# An antibody Fv against an Actinomycetes phosphopantetheine-binding protein

The target is a phosphopantetheine-binding protein from Actinomycetes, or possibly one domain of it: MERQDLRSVVVAAVTDVLAEEPVDDDAADLREQGMTSVEMVSLLMALEDELGIAIPDDLLDPQNFASLERIVATVSPLVAR

The starting Fv, numbered sequentially along its heavy and light chains: VH: EVQLVESGGGLIQPGGSLRLSCAASGLTISYRQMSWVRQAPGKGLEWVSVIRYNGNTNYADSVKGRFTISRDNSKNTLYLQMNSLRAEDTAVYYCARLLFPSGSWGQGTLVTVSS VL: DIQMTQSPSSLSASVGDRVTITCQASQDISKRLNWYQQKPGKAPKLLIYDATSLQTGVPSRFSGSGSGTDFTFTISSLQPEDIATYYCQQRYNIPFTFGQGTRLEIK

Predicted starting complex, target first:
């Protein structure tokens, strides 16, 4: 999967969880857009469902999900398997 | 806010073909998994087909080789091409987003396959 | 394919009763289970996602519990408008199979 396509899946999942599109800045902090721990759990479920992956517990550091670019980097190796 | 609107249902003879459409608004169907689900009169819900985020497709055994799911991202529209229709395909056909956190279903379109 | 078995297939209860419907998966599906309500002539409506989470706008008398293979859907105090058929659905693996449904009636 190309990284741009994966980014689009991540944007769609974040949009679904936050009920609004994230700002068009992949480094922007999603916590400033309403990403709390509850939303992060919802995002993990949405990404696992959509991508057909299981995110290992050792990747569940909130920093890994703090921005679009970090989420893409976190899930990219899991999809390539 | 999310609307899924099915169309293209109707009365058709066995062996005929129909194409169902599902126009989406408030939800972009690109990179999102979308499904067709059907319900025969007086019966339960039966999953029919899915198109995944990457364009891969899957079908229920009862429709494999006869039905084709597709989408046109520029029109934000999902399709179900139904060929070689049989009486047992008679059902209300729903377009649905079945994955978390969605729960969006269209109103359904009735397909009746009868002589 | 993952089979989803609902119990009972129909039930009759009085207004104010506690109603319990069960759903059993043929394999471990974690918490990847939805509950739907369908009234005659309408599309299914999502009530509970991920086994326990209440969808926005759904009354708090509806609840879900369970994980793995055994799931329970509960209406704490049945209301007349709860007459419907209820379905569980697993979203763990394709095909995303439904339970056969539980038809709920008053009295």

All structures and binding effects described here are computed, not measured.

## Round 1

The mutation is heavy Tyr53→Asn, in CDR-H2, where the tyrosine lies against target Met1, Val9, Glu50 and Leu51. The variant scores far below the starting design and has no reliable pose. Asparagine is probably too small and polar to replace a ring on this largely greasy patch.

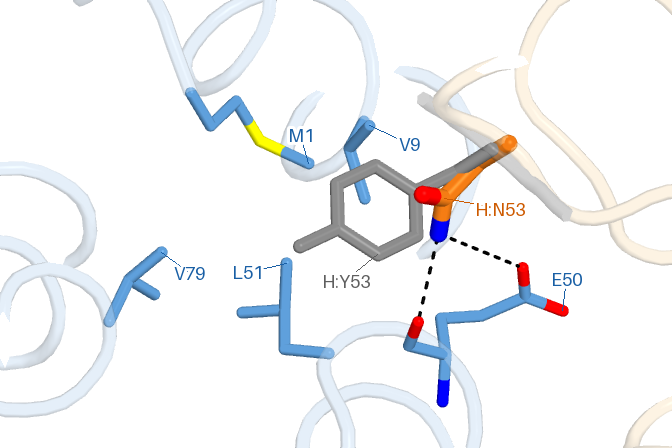
Heavy Tyr53→Asn near target Met1, Val9, Glu50 and Leu51, with the old side chain gray, the new one orange and target residues blue. Only one of the repeated predictions is pictured each time, with dashes for its possible hydrogen bonds; the description keeps to bonds found in a majority of the models.

## Round 2

This round combines heavy Arg32→Lys + light Arg32→Thr + light Asp50→Glu. The heavy arginine forms a salt bridge with target Asp16 and grips Ala12, hydrogen-bonding to its backbone. The light arginine pairs with target Glu48 and Asp49, and the aspartate touches target Met45.

Predicted binding weakens sharply, and the model cannot place the Fv with confidence. Removing a positive charge that faces two carboxylates is a plausible cause, although lysine also lacks arginine's hydrogen-bonding range.

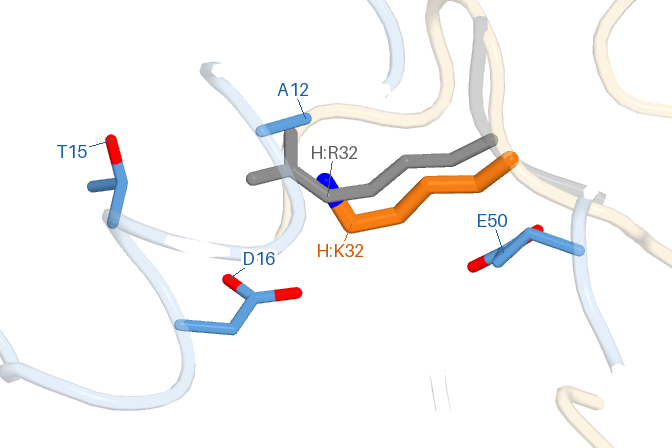
Heavy Arg32→Lys with target Ala12, Thr15, Asp16 and Glu50.

## Round 3

Next comes heavy Asn58→Tyr + Phe100→Tyr + Pro101→Glu. Asn58 has no lasting contact. In CDR-H3, Phe100 rests on target Ser42, Met45 and Ala46, and Pro101 on target Asp16.

The combination comes out far behind in the prediction, with no dependable complex. A glutamate beside target Asp16 could be repelled, but the three effects cannot be separated.

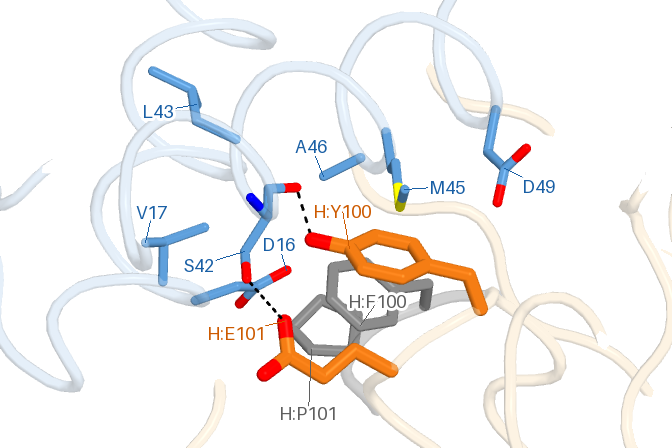
Heavy Phe100→Tyr + Pro101→Glu with target Asp16, Val17, Ser42, Met45 and Ala46.

## Round 4

The mutations are heavy Arg32→Ile + heavy Leu99→Phe + light Tyr92→Pro. The arginine holds target Ala12 and Asp16, the leucine lies against target Asp49 and Glu50, and the tyrosine makes no consistent contact.

This variant is predicted to bind much worse, and its pose is uncertain. Isoleucine cannot form the salt bridge, while the bulkier phenylalanine or a proline in CDR-L3 might also distort the loops.

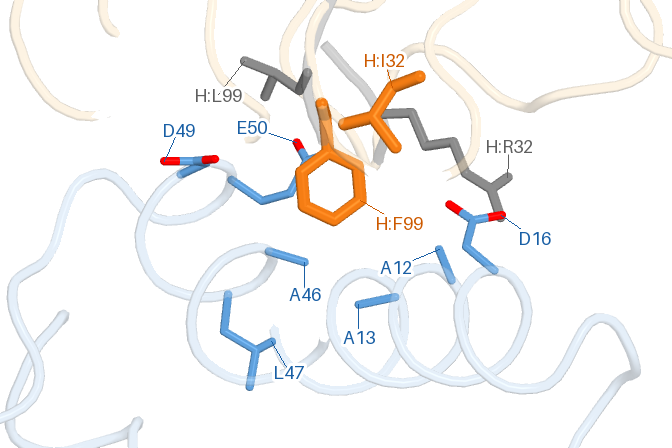
Heavy Arg32→Ile + Leu99→Phe with target Ala12, Asp16, Asp49 and Glu50.

## Round 5

Here the change is heavy Leu27→Arg + Gln33→Lys + Leu99→Arg. Leu27 only grazes target Asp16, the backbone of Gln33 hydrogen-bonds to target Glu50, and Leu99 sits on target Asp49 and Glu50.

Together they are predicted to diminish binding. Heavy Arg27 gains a salt bridge to target Asp16, and heavy Lys33 and Arg99 both pair with target Asp49. However, light Arg32 loses its own bridge to Asp49, and heavy Phe100 leaves target Met45. The added charges seem to compete for carboxylates that already have partners.

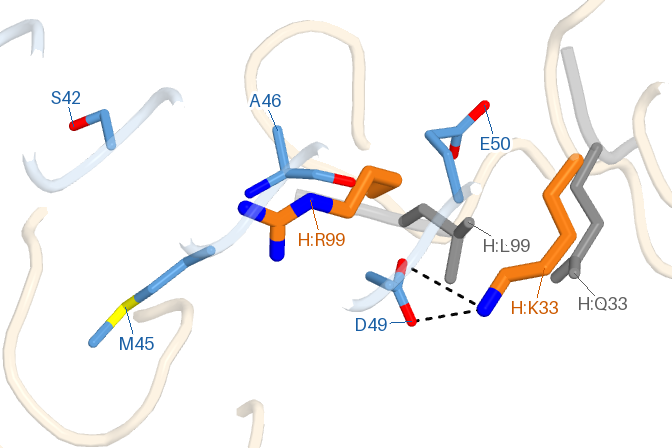
Heavy Leu99→Arg + Gln33→Lys with target Ala46, Asp49 and Glu50.

## Round 6

Heavy Tyr31→Arg replaces a CDR-H1 ring that covers Asp5, Ser8 and Val9 on a target helix and hydrogen-bonds to Asp5. The result scores far below the starting design.

The arginine touches target Ser8 and Ala12 and forms no salt bridge with Asp5. The pose shifts, taking heavy Tyr53 off target Met1 and Glu50, and heavy Phe100 off target Met45. The flat ring probably helps seat the whole Fv.

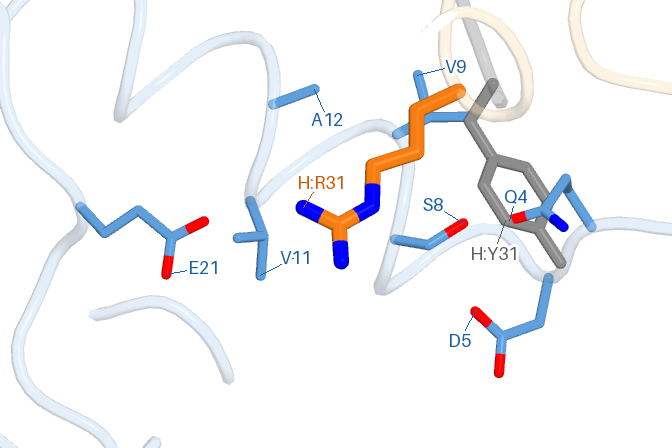
Heavy Tyr31→Arg with target Asp5, Ser8, Val9 and Ala12.

## Round 7

Heavy Leu99→Ile swaps isomers at the CDR-H3 position lying against target Asp49 and Glu50. It is predicted to strengthen binding and is carried forward in the best design so far.

Isoleucine touches the same residues, so the contacts do not explain the gain. Branching nearer the backbone may steady the loop or fit more snugly.

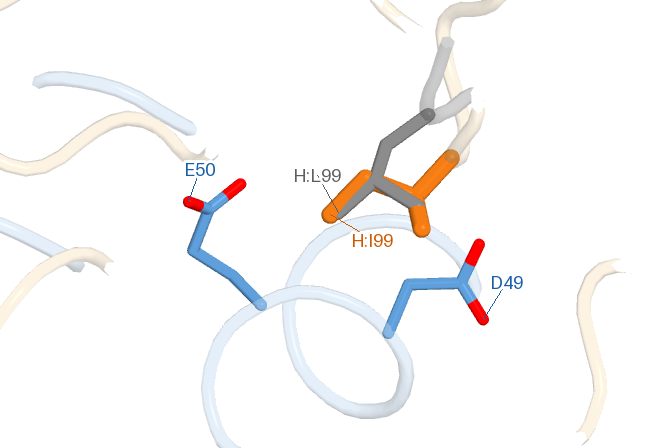
Heavy Leu99→Ile with target Asp49 and Glu50.

## Round 8

On the heavy Ile99 background comes heavy Leu98→Arg + heavy Pro101→Ser + light Ile94→Leu. Only the proline has a regular contact, with target Asp16.

The variant falls far behind the best design so far in the prediction and finds no convincing pose. Serine may loosen CDR-H3, or arginine may disrupt packing that supports the loop.

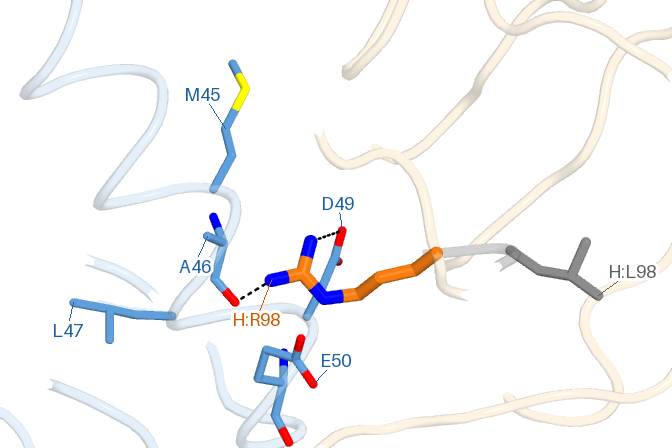
Heavy Leu98→Arg with target Met45, Ala46, Asp49 and Glu50.

## Round 9

This round tries heavy Arg32→His + Gln33→Arg + Ile99→Lys. Arg32 engages target Ala12 and Asp16, Gln33 bonds through its backbone to target Glu50, and Ile99 contacts target Asp49 and Glu50.

The set is predicted to weaken binding greatly, leaving no trustworthy pose. Histidine is shorter than arginine and mostly neutral, and the long cations at heavy 33 and 99 may crowd one another, as they may have in round 5.

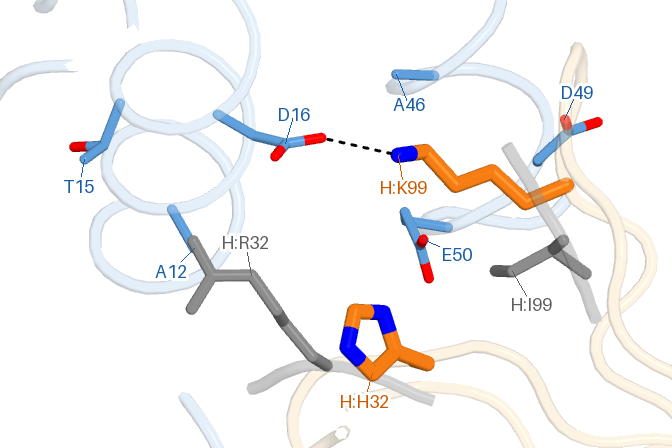
Heavy Ile99→Lys + Arg32→His with target Ala12, Asp16, Asp49 and Glu50.

## Round 10

Heavy Tyr53→Asn returns, now alongside heavy Ile99, again removing the ring from target Met1, Val9, Glu50 and Leu51. It scores below the best design so far, though less severely than in round 1.

This time a pose emerges. The asparagine touches target Val9 and hydrogen-bonds to the Glu50 backbone, but misses Met1 and Leu51. The new bond apparently does not repay the lost nonpolar packing.

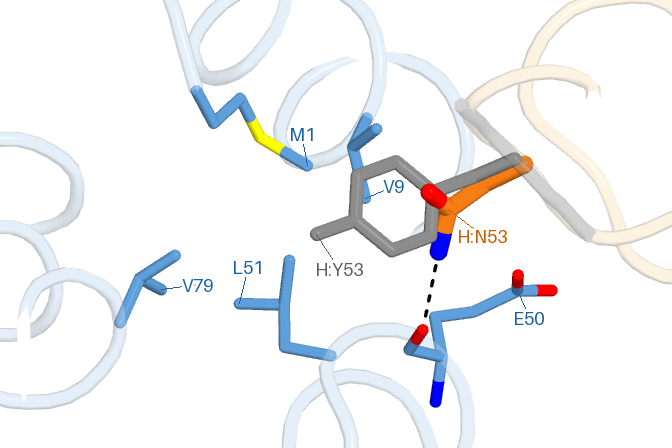
Heavy Tyr53→Asn with target Met1, Val9, Glu50 and Leu51.

## Round 11

The mutations are heavy Tyr53→Met + heavy Phe100→Pro + light Arg32→Ile. The tyrosine covers the patch around target Val9, and the arginine pairs with target Glu48 and Asp49. The phenylalanine touches target Ser42, Met45 and Ala46, with its backbone hydrogen-bonded to Asp49.

Predicted binding is much worse, and the docking is unreliable. Two rings and a charge go at once, and proline has no backbone NH to donate, so any of the three could be responsible.

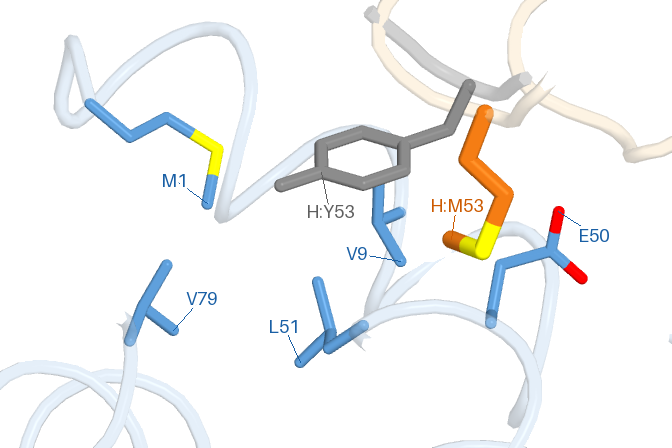
Heavy Tyr53→Met, with the variant laid onto the earlier design's pose, near target Met1, Val9, Glu50 and Leu51.

## Round 12

Next is heavy Tyr31→Gln + heavy Tyr53→Val + light Asp50→Val. The tyrosines share target Val9, with Tyr31 extending to Asp5 and Ser8, and Tyr53 to Met1, Glu50 and Leu51. The aspartate touches target Met45.

The variant scores far below the best design so far and has no credible pose. This fits the losses seen when either tyrosine is replaced alone, though light Val50 may contribute.

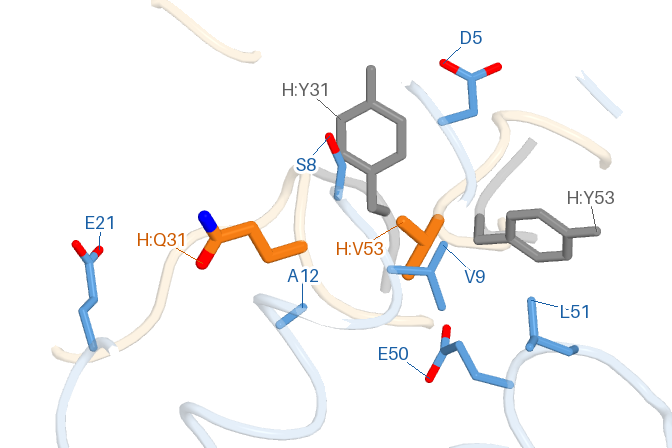
Heavy Tyr31→Gln + Tyr53→Val, with the variant laid onto the earlier design's pose, near target Asp5, Ser8, Val9, Glu50 and Leu51.

## Round 13

Heavy Gln33→Asn shortens a residue that contacts target Glu50 through a backbone hydrogen bond. The mutation is predicted to diminish binding markedly.

That bond survives, but the pose moves, and heavy Phe100 loses both its packing on target Met45 and its backbone bond to Asp49. In this setting, the glutamine may help position CDR-H3.

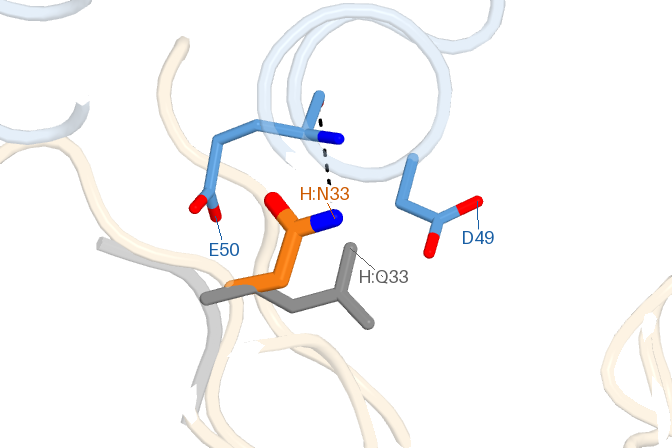
Heavy Gln33→Asn with target Asp49 and Glu50.

## Round 14

This variant carries heavy Arg32→Asp + Arg52→Asn + Ile99→Asn. Arg32 holds target Ala12 and Asp16, Arg52 brushes target Glu50 and Leu51, and Ile99 lies on target Asp49 and Glu50.

It comes out far behind in the prediction, without a settled pose. Losing two arginines and placing a carboxylate opposite target Asp16 probably makes a poor electrostatic match.

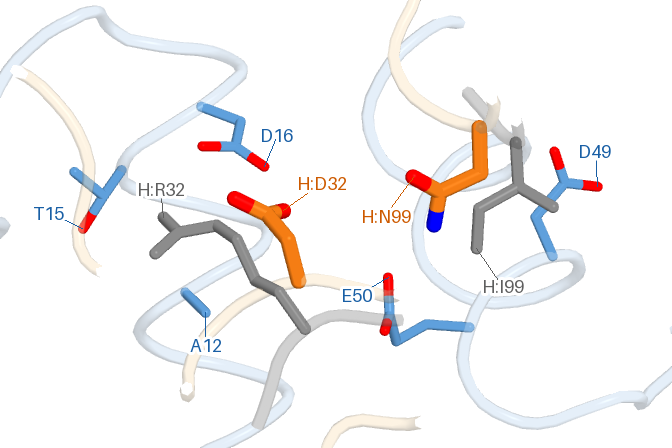
Heavy Arg32→Asp + Ile99→Asn, with the variant laid onto the earlier design's pose, near target Ala12, Asp16, Asp49 and Glu50.

## Round 15

The combination is heavy Gln33→Asn + heavy Phe100→Tyr + light Phe96→Gly. The glutamine's backbone bonds to target Glu50. Heavy Phe100 touches target Ser42, Met45 and Ala46 and bonds through its backbone to Asp49, while light Phe96 has no stable target contact.

The trio is predicted to boost binding, and all three mutations join the best design so far. Heavy Asn33 keeps its backbone bond, packs against target Glu50 and adds a bond to that residue's backbone. Heavy Tyr100 retains only target Ser42. Elsewhere in the heavy chain, Arg52 hydrogen-bonds to the target Leu51 backbone, Pro101 reaches target Val17, and Ser102 bonds to target Asp16.

Since heavy Asn33 alone scores poorly, its effect evidently depends on context. Removing the light-chain ring may let the loops resettle, but no single mutation can take the credit.

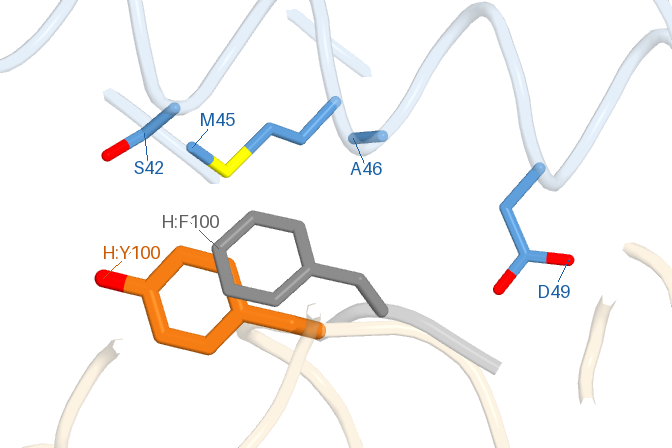
Heavy Phe100→Tyr with target Ser42, Met45, Ala46 and Asp49.

## Round 16

Heavy Asn33→Arg replaces the small amide that packs on and hydrogen-bonds with target Glu50. The variant is predicted to bind far worse than the best design so far.

The backbone bond to Glu50 remains, and the arginine bonds to the target Asp49 backbone without forming a salt bridge. Heavy Tyr100 gains target Met45, but heavy Arg52, Ile99 and Ser102 lose target Leu51, Glu50 and Asp16, respectively. A long side chain here seems to unsettle its neighbors.

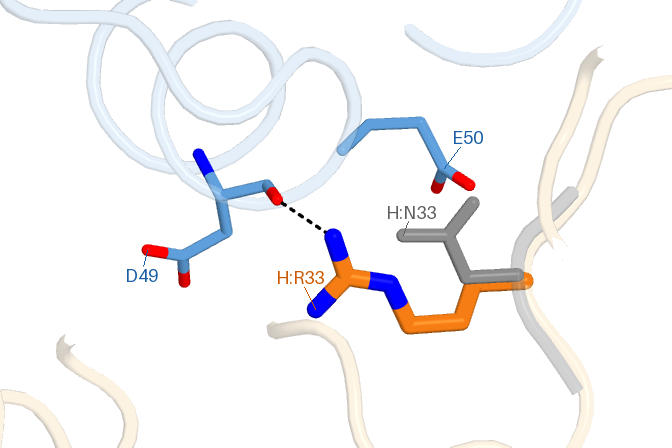
Heavy Asn33→Arg with target Asp49 and Glu50.

## Round 17

Heavy Pro101→Arg changes the CDR-H3 residue resting on target Asp16 and Val17. It scores far below the best design so far.

The arginine does not pair with Asp16 and merely skims target Ser42. Heavy Tyr100 picks up target Met45 and a backbone bond to Asp49, but heavy Ser102 loses target Asp16 and light Asp50 leaves Met45. Proline's compact, rigid ring probably holds the loop in a shape that suits this surface.

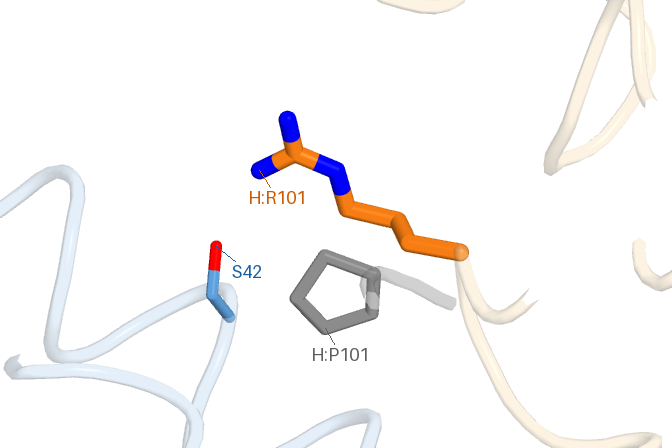
Heavy Pro101→Arg, with the old binder laid onto the new pose, near target Ser42.

## The overall best design

The round 15 design is the best of the run, carrying heavy Gln33→Asn + Leu99→Ile + Phe100→Tyr and light Phe96→Gly. It is predicted to bind far better than the start, with a confidently modelled interface.

Its sequence: VH: EVQLVESGGGLIQPGGSLRLSCAASGLTISYRNMSWVRQAPGKGLEWVSVIRYNGNTNYADSVKGRFTISRDNSKNTLYLQMNSLRAEDTAVYYCARLIYPSGSWGQGTLVTVSS VL: DIQMTQSPSSLSASVGDRVTITCQASQDISKRLNWYQQKPGKAPKLLIYDATSLQTGVPSRFSGSGSGTDFTFTISSLQPEDIATYYCQQRYNIPGTFGQGTRLEIK

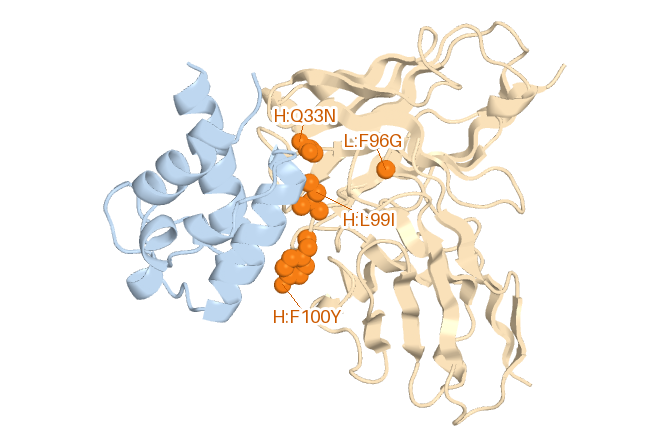
The whole final complex, with the target pale blue, the binder pale orange and side chains that differ from the start as orange spheres.

## What this target wants

The predictions favor well-placed arginines against the target's acidic helices: heavy Arg32 at Asp16, heavy Arg97 at Asp16 and Glu50, light Arg32 at Glu48, and light Arg91 at Asp49. Heavy Arg97 and light Arg91 are never varied, and the other two only in combinations, so their individual worth is inferred.

Single mutations support keeping tyrosines at heavy 31 and 53, over target Val9 and its neighbors, and proline at heavy 101, against target Asp16 and Val17. Isoleucine is preferred to leucine at heavy 99. Asparagine at heavy 33 is favored only in the company of heavy Tyr100 and light Gly96. Light Tyr49 and Asp50 complete the modelled interface at target Met45.

The predictions argue against stripping away the interface rings or existing arginines, and against adding positive charge simply because the target is acidic. Arginine at heavy 31, 33 or 101 lowers predicted binding on its own, and even new salt bridges can come at the expense of established contacts.